Target, PLAT domain-containing protein from Ostreidae: MAIFHIKVTTGKKFGGSTQANVYIVLYGEQGSSGRIQLRNMASDSRDDENFQLGQTDEFIIESKDIGNLQKINIGHDNMEAGVESADWFLEKVEVTCPHDNASWQFPCNDWLAMDKGDGRIDRDLYPQPF
Starting binder, a nanobody: QVQLVESGGSLVQPGGSLRLSCAASGRTSSIRDVGWFRQAPGKEREFVAAIRWSSGITNYADSAKGRFTLSRDNTKNTVYLQMNSLKPDDTAVYYCAALAKFRDGGTLYSEEYWGQGTQVTVSS

Predicted complex (target, then binder):
């Protein structure tokens, strides 16, 4: 079992905060984490203030050992309840595996929205140098 | 259509306080977010603060955190930006903006609406 610290930074674009459910998949040399919803274990999802404009949120996930990361997929389910918006402007995702002293950065700087950008609500991101 | 009217911009001394108002009218039920932006001469427009209309959750730029407070009057379709501990660097035209979502048939689409701006000047 491996522990990953996931930092997700929502960009400072007007309307870029999301209330949708957000999911990640980590793809490593030895397999994938599977699809994992990003939520705080200590907080109720109905009262969650994650993924707000200009905010960095941190999540801790467990996965089987998948080796060094080759890419991630990050996205949301586009669920809108009442007057809420699912549109999300993602700045970046940062992943750390503290046990292996390994870190990866995945820049995005694009919309995950059906009516903005390229219309995608999920995206494959590749690691970039810090 | 959504119309936004800002008010409250003025000349104040450093360390002073000012409260900006943004009154929304028209199809206000379509508003999802309201925010404040500012633009100093020769600079790009920058985000200051935003409030999610339904939840009341607020977000602030780093330059505004701890000094500015954004609030909504639920009965008047009005958003307030309370600015405290003002500095000369806060001098700018402050714009109110609203993001609205509309449904045409089964399709959602977004519209941005902007006020005309209100001048804030912080000078001794």
């Amino acid at each position: 079992m491996a522990i990953f610290h996931i930092k997700v930074t929502t960009g400072k674009k007007f309307g870029g905060s999301t209330q949708a459910n957000v999911y990640i998949v980590l793809y490593g040399e030895q397999g994938s984490s599977g699809r994992i919803q990003l939520r705080n274990m200590a907080s109720d999802s109905r009262d969650d203030e994650n993924f707000q404009l200009g905010q960095t949120d941190e999540f801790i996930i467990e996965s089987k050992d998948i080796g060094n990361l080759q890419k991630i997929n990050i996205g949301h389910d586009n669920m809108e309840a009442g007057v809420e918006s699912a549109d999300w402007f993602l700045e970046k995702v940062e992943v750390t595996c503290p046990h292996d002293n390994a870190s990866w950065q995945f820049p995005c700087n694009d919309w995950l929205a059906m009516d903005k950008g390229d219309g995608r609500i999920d995206r494959d991101l590749y690691p970039q140098p810090f | 259509q959504v119309q936004l009217v800002e008010s409250g911009g003025s000349l104040v001394q450093p360390g002073g306080s000012l409260r900006l108002s943004c009154a929304a009218s028209g199809r206000t039920s379509s508003i999802r977010d309201v925010g404040w932006f500012r633009q100093a001469p020769g600079k790009e427009r920058e985000f200051v603060a935003a409030i999610r209309w339904s939840s009341g959750i607020t977000n602030y730029a780093d330059s505004a955190k701890g000094r500015f407070t954004l609030s909504r009057d639920n009965t008047k379709n009005t958003v307030y930006l309370q600015m405290n501990s003002l500095k000369p660097d806060d001098t700018a035209v402050y714009y109110c903006a609203a993001l609205a979502k509309f449904r045409d048939g089964g399709t959602l689409y977004s519209e941005e609406y902007w006020g005309q701006g209100t001048q804030v000047t912080v000078s001794s």

No laboratory measurement stands behind what follows: the structures are computed, and so is every statement about how well a variant binds.

### N59R in CDR2

The first variant carries a single swap, N59R. Counting residues sequentially along each chain as shown, N59 sits in the binder's second CDR loop, where its small polar side chain rests against L53 of the target.

There is reason to expect that N59R makes binding to the target weaker, so the parent sequence stays as it is. The model does not settle on a placement of R59 that can be trusted, so no new contacts can be read from it. A plausible reason is size and charge together: arginine is much larger than asparagine, and its positive charge gains little from a nonpolar neighbor such as L53.

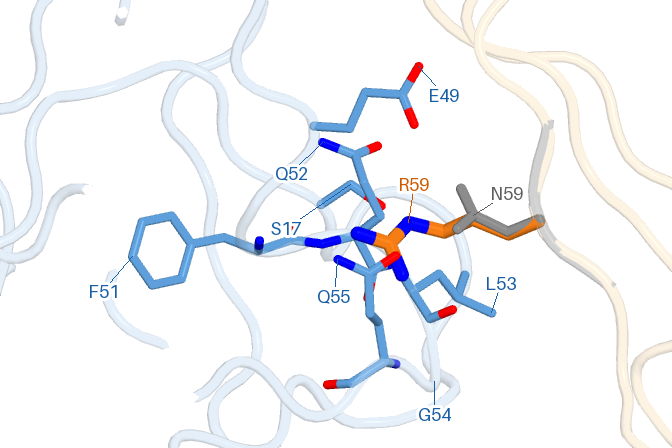
Close-up of N59R laid onto the earlier design's pose, with the old side chain in gray, the new one in orange and target residues including Q52, L53 and G54 in blue. In every panel, a dashed line is a polar contact in that particular model; a bond that most other predictions lack is treated as absent in the text.

### Y109N in CDR3

The next variant swaps Y109 for asparagine. Y109 lies late in the binder's long third CDR loop, at the edge of the interface, where it makes only glancing contact with D115 of the target.

The Y109N substitution is predicted to reduce affinity for the target, and the swap is not kept. N109 has no reliably modelled position. Asparagine is shorter than tyrosine and lacks its ring, but the old contact is so slight that its loss does not account for the result. The contacts leave this one unexplained.

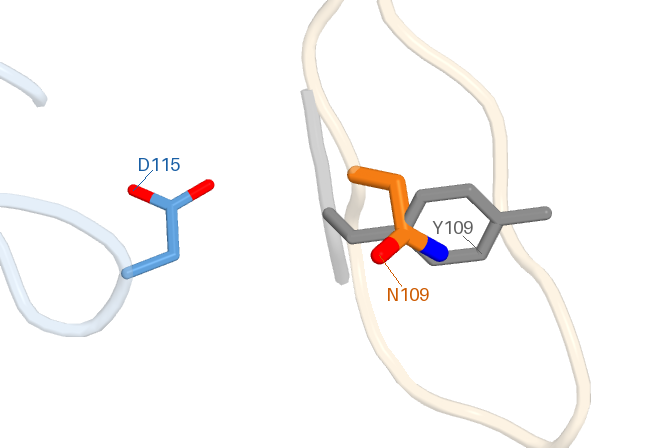
Close-up of Y109N beside target residue D115.

### K101H in CDR3

This variant carries K101H. K101, in the middle of the binder's CDR3, forms salt bridges with two acidic target residues, D87 and D115. It also lies close to the target's K116, a neighbor of like charge.

The reading of K101H is a probable loss in affinity, and lysine stays in the parent sequence. The modelled interface around H101 is too uncertain to describe. The likely reason is charge: histidine is mostly neutral near physiological pH, so it is a poor substitute for lysine in front of a cluster of acids.

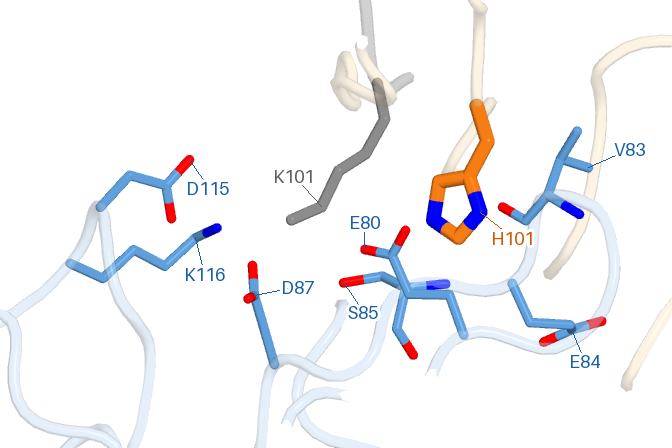
Close-up of K101H among target residues E80, E84, D87, D115 and K116.

### S29F in CDR1

Here the swap is S29F, in the binder's first CDR loop. S29 has no steady contact with the target, so this variant puts a large aromatic side chain where a small polar one had no clear role in the interface.

Following S29F, predicted binding to the target is reduced, and the parent sequence is again unchanged. No dependable pose emerges for F29. With no contact to lose and none convincingly gained, the interface offers no explanation. The result is a reminder that a residue outside the contact list is not automatically free to change.

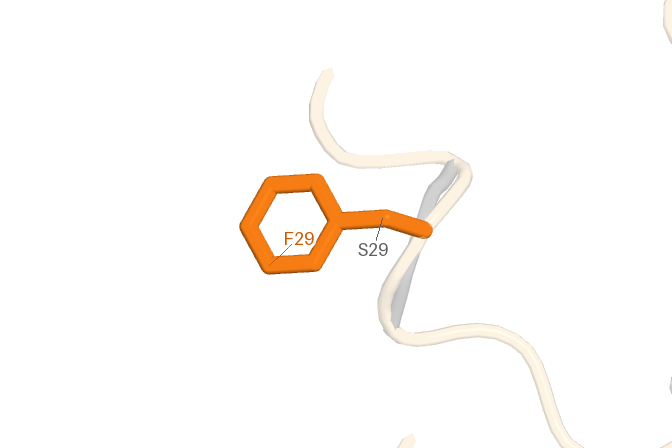
Close-up of S29F laid onto the earlier design's pose, with no target residue close enough to be drawn.

### L99Y in CDR3

The variant now is L99Y. L99 sits in the binder's CDR3 and packs its nonpolar side chain against F14 and G15 of the target.

It is L99Y that is being evaluated, and the resulting variant is predicted to be a far tighter binder of the target than the parent sequence. The swap is carried forward. Y99 keeps the packing on F14 and G15, extends it to K116 and adds a hydrogen bond to D87. Elsewhere, the binder's R32 gains packing on S85, while S54 gives up its contacts with V83 and E84, and K101 is no longer crowded by K116. The likely reason is that tyrosine offers both things this spot can use: an aromatic face for F14 and a polar hydroxyl for D87.

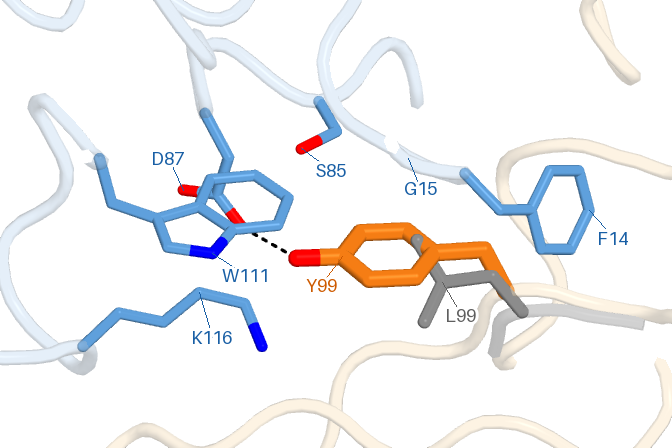
Close-up of L99Y with target residues F14, G15, D87 and K116.

### S110R in CDR3

With Y99 in place, the next swap is S110R. S110 is near the end of the binder's CDR3. Its backbone hydrogen-bonds to D115 of the target, and its side chain hydrogen-bonds to both D115 and K116.

There is reason to expect that S110R makes binding to the target much weaker, and S110 is retained. The model gives no trustworthy position for R110. Arginine might be expected to suit D115, but it is far bulkier than serine and brings a positive charge near K116, and either could upset so compact an arrangement.

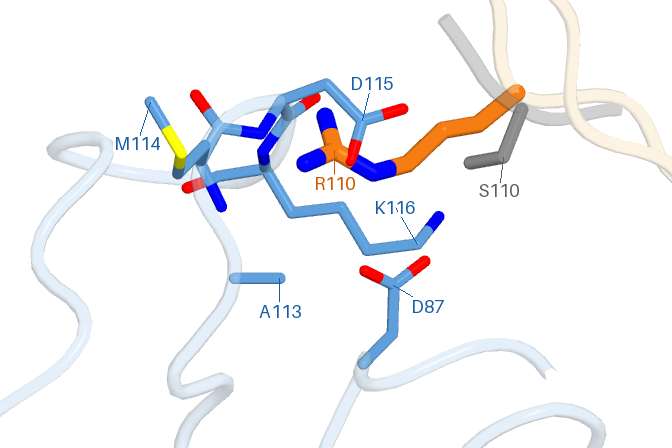
Close-up of S110R laid onto the earlier design's pose, with target residues D87, D115 and K116 among those drawn.

### Y99D in CDR3

This variant returns to position 99 with the swap Y99D. In the parent sequence, Y99 packs on the target's F14, G15 and K116 and hydrogen-bonds to D87.

The Y99D substitution is predicted to reduce affinity for the target greatly, so tyrosine stays. The placement of D99 cannot be relied on. The chemistry suggests a reason all the same: aspartate has no aromatic ring to set against F14, and it brings a negative charge toward D87, which is already negative.

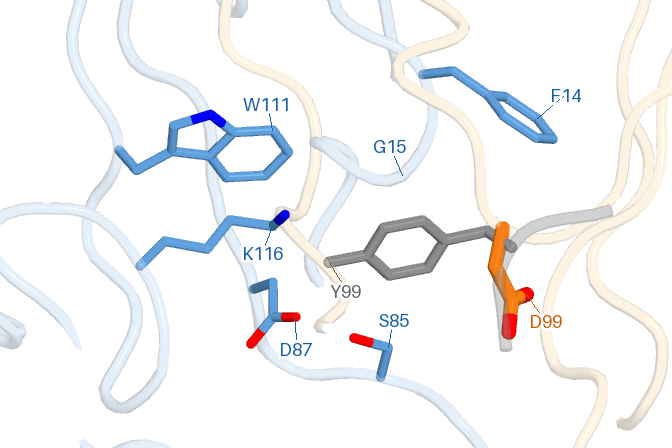
Close-up of Y99D laid onto the earlier design's pose, with target residues F14, G15, D87 and K116 among those drawn.

### S110T in CDR3

S110T is a much gentler swap at position 110, since threonine keeps serine's hydroxyl and adds one methyl group. The residue being replaced holds D115 through its backbone, and both D115 and K116 through its side chain.

The reading of S110T is a probable loss in affinity, and serine remains. T110 keeps a side-chain hydrogen bond to D115, but the bond to K116 and the backbone bond to D115 are both gone. The added bulk, small as it is, may be enough to disturb the fit.

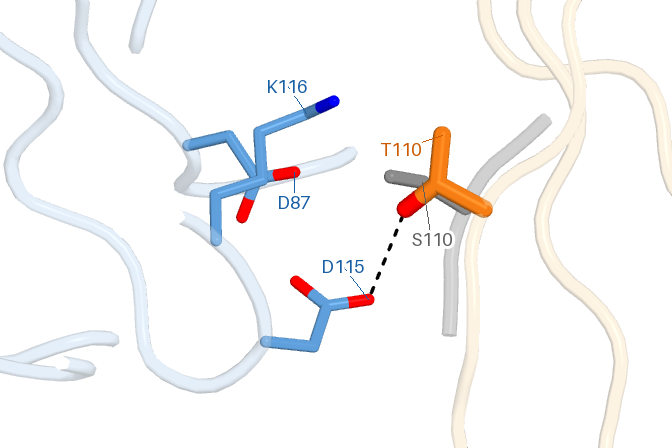
Close-up of S110T with target residues D87, D115 and K116.

### D33Y in CDR1

The swap here is D33Y, in the binder's first CDR loop. D33 packs on F14 of the target, but its negative charge also lies close to another acid, the target's E84.

Following D33Y, predicted binding to the target is unaltered, and the parent sequence keeps D33. Y33 still packs on F14 and adds G15 and S17, while the binder's K101 loses its salt bridge with D115. One reading is that the wider aromatic contact and the lost salt bridge roughly offset each other.

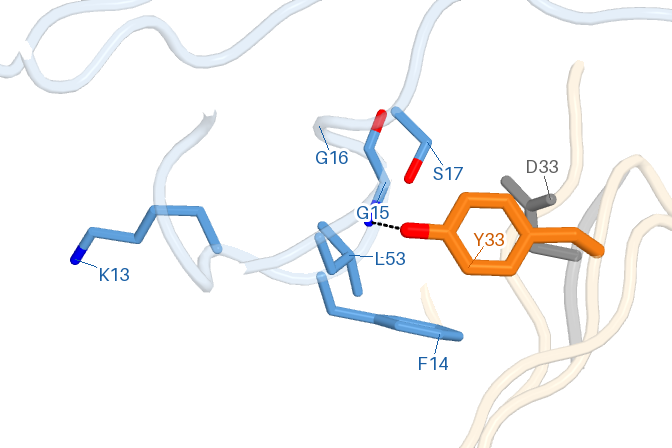
Close-up of D33Y with target residues including F14, G15 and S17.

### Y109F in CDR3

This variant carries Y109F, which removes only the hydroxyl from the tyrosine at the rim of the interface. Y109 brushes D115 of the target and does little else.

It is Y109F that is being evaluated, and the resulting variant is predicted to be as tight a binder of the target as the parent sequence. The swap is not carried forward. F109 has the same marginal contact with D115, which suggests that tyrosine's hydroxyl contributes little here.

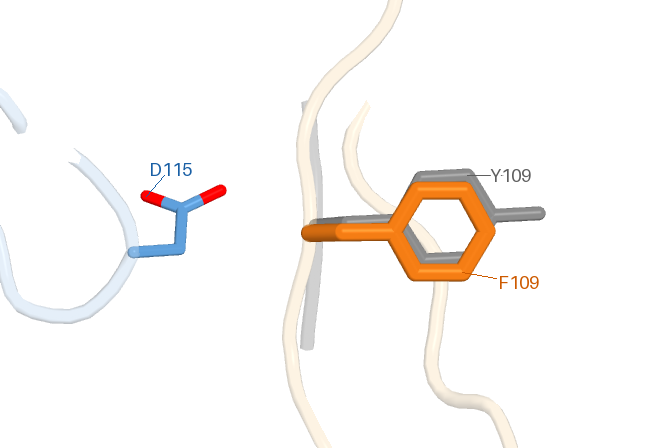
Close-up of Y109F beside target residue D115.

### Y109W in CDR3

Y109W tests the same position with a larger aromatic side chain. The starting point is again Y109 and its faint contact with D115.

There is reason to expect that Y109W makes binding to the target neither stronger nor weaker, and Y109 stays. W109 touches D115 as lightly as tyrosine does, although the neighboring L108 of the binder now packs on that residue. Extra aromatic surface probably finds little to work with at this edge of the target.

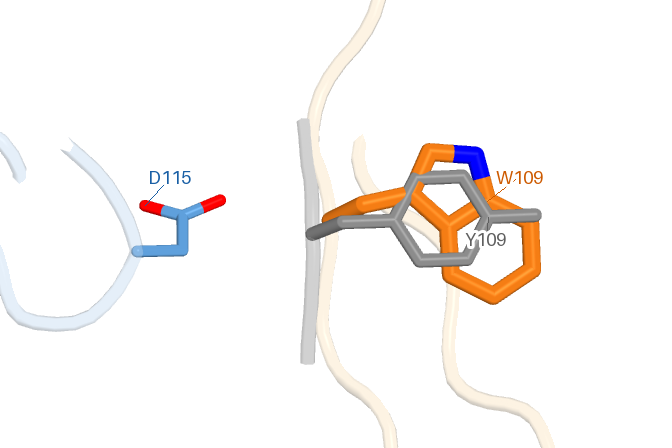
Close-up of Y109W beside target residue D115.

### D33N in CDR1

The swap D33N changes aspartate to a neutral side chain of nearly the same size. As before, D33 packs on the target's F14 with its negative charge near E84.

The D33N substitution is predicted to enhance affinity for the target, and N33 joins Y99 in the parent sequence. N33 keeps the packing on F14, and the binder's R52 gains packing on Q19. Relief from the like charge of E84 probably helps. It cannot be the whole story, because D33Y removes the same charge without a predicted gain. Asparagine, however, does so with little change in size and without costing K101 a salt bridge.

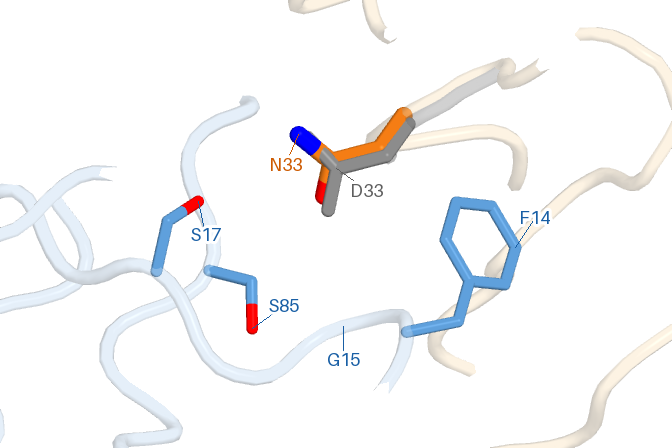
Close-up of D33N with target residues F14, G15, S17 and S85.

### S110D in CDR3

Position 110 is tested again, now with S110D. The parent's S110 still hydrogen-bonds to D115 through its backbone, and to D115 and K116 through its side chain.

The reading of S110D is a probable and large loss in affinity, so serine is kept. The model is not confident of where D110 goes. An acid might be expected to suit K116, but it also faces D115, and repulsion between those two negative charges is a likely cause.

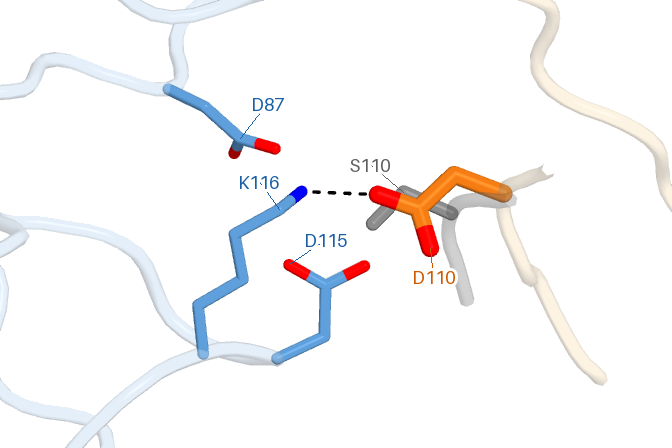
Close-up of S110D with target residues D87, D115 and K116.

### Y109K in CDR3

The swap Y109K replaces the ring at the rim with a long, positively charged chain, next to the acidic D115 that Y109 barely reaches.

Following Y109K, predicted binding to the target is unaltered, and the parent sequence does not change. K109 makes no more of D115 than tyrosine does, and the binder's K101 loses its salt bridge with that residue. The new positive charge may simply compete with K101 for the same acid. The result also shows that an aromatic ring is not essential at 109.

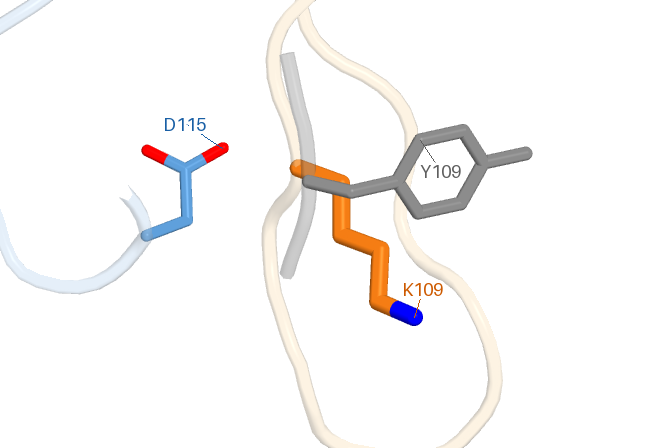
Close-up of Y109K beside target residue D115.

### A97G in CDR3

A97G removes a single methyl group at the start of the binder's CDR3. That methyl is what A97 packs against F14 of the target.

It is A97G that is being evaluated, and the resulting variant is predicted to be a tighter binder of the target than the parent sequence. G97 is carried forward with Y99 and N33. Glycine itself scarcely meets F14, but the binder's W114 now packs on it. The smaller residue may make room for a much larger aromatic one to take over the contact.

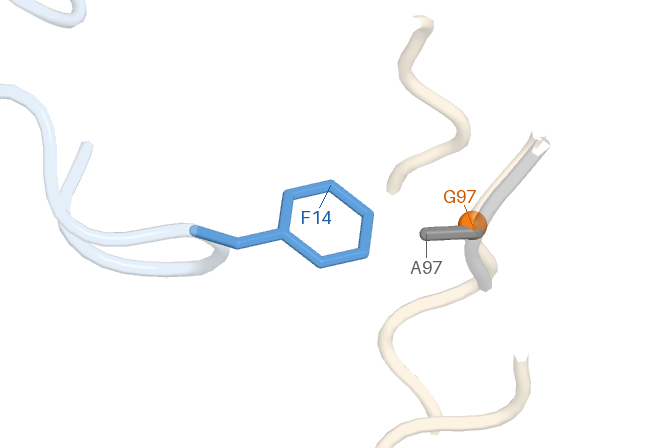
Close-up of A97G beside target residue F14.

### R52K in CDR2

R52K exchanges one positive side chain for another in the binder's second CDR loop. R52 is heavily engaged: it hydrogen-bonds to the backbone of S17 and S85 and to the side chain of S17, packs on Q19 and forms a salt bridge with E84.

There is reason to expect that R52K makes binding to the target weaker, and arginine stays. K52 keeps its hydrogen bonds to S17 and packs on Q19 and E84, but it loses the bond to S85 and the salt bridge. Elsewhere, the backbone of S54 gains a hydrogen bond to E84, and K101 loses its salt bridge with E80. Charge alone seems insufficient here; arginine's larger, more richly hydrogen-bonding head group probably matters.

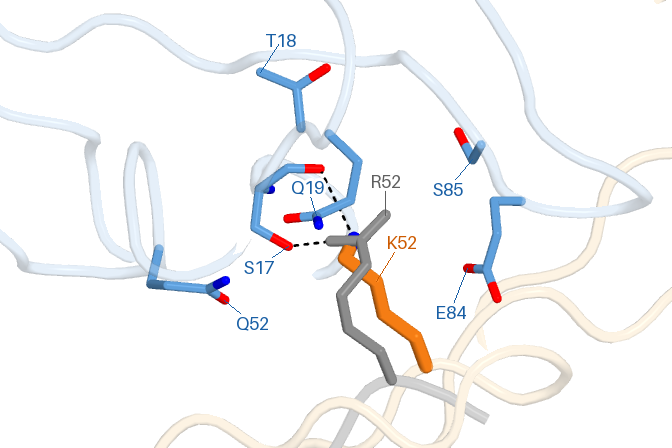
Close-up of R52K with target residues including S17, Q19, E84 and S85.

### S110I in CDR3

The swap S110I puts a bulky, nonpolar side chain where S110 makes its hydrogen bonds to D115 and K116.

The S110I substitution is predicted to reduce affinity for the target, and serine is retained. I110 packs on D115 and K116 but forms no hydrogen bonds with them. K101 gains a hydrogen bond to S85 and L108 packs on D115, while Y99 loses its packing on K116. A nonpolar side chain is probably a poor match for two charged residues.

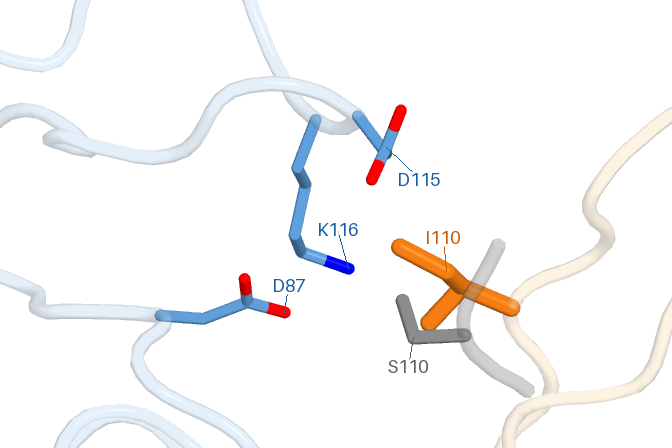
Close-up of S110I with target residues D87, D115 and K116.

### The final design and what the target wants

The best design overall carries L99Y, D33N and A97G, and is predicted to bind far more tightly than the starting sequence.

Final binder: QVQLVESGGSLVQPGGSLRLSCAASGRTSSIRNVGWFRQAPGKEREFVAAIRWSSGITNYADSAKGRFTLSRDNTKNTVYLQMNSLKPDDTAVYYCGAYAKFRDGGTLYSEEYWGQGTQVTVSS

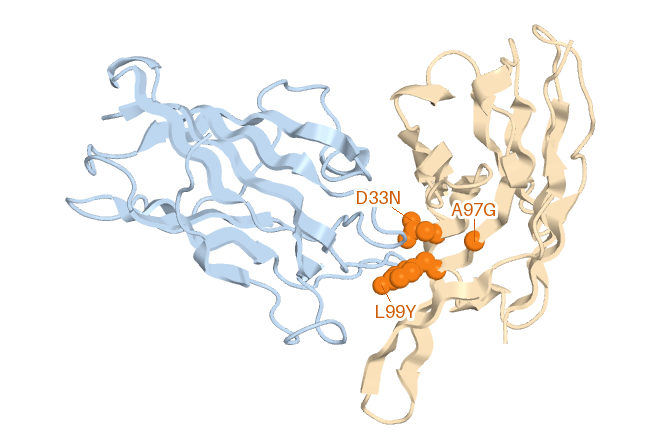
The whole final complex, with the target in pale blue, the binder in pale orange and the side chains that differ from the start shown as orange spheres.

The predictions favor a binder that treats F14 as the center of a nonpolar patch and the surrounding acids as partners for positive or hydrogen-bonding groups. Position 99 carries much of this: tyrosine, which serves both F14 and D87, is favored over leucine and strongly over aspartate. Near F14, a small residue at 97 is favored, perhaps because it lets W114 in. At 33, neutral asparagine is preferred to aspartate, while tyrosine brings no predicted gain.

Facing the acids, position 52 favors arginine over lysine, and position 101 favors lysine over histidine, though only one replacement was tried at each. Position 110 is the least forgiving: arginine, aspartate, threonine and isoleucine are all predicted to be worse than serine, which points to a small hydroxyl side chain between D115 and K116. Position 109 is more tolerant, accepting phenylalanine, tryptophan and lysine but not asparagine, for reasons the contacts do not show.

What the predictions advise against is added negative charge near D87 or D115, and extra bulk at 110. The single swaps at 59 and 29 also argue for caution with large side chains there, but one result apiece is thin evidence.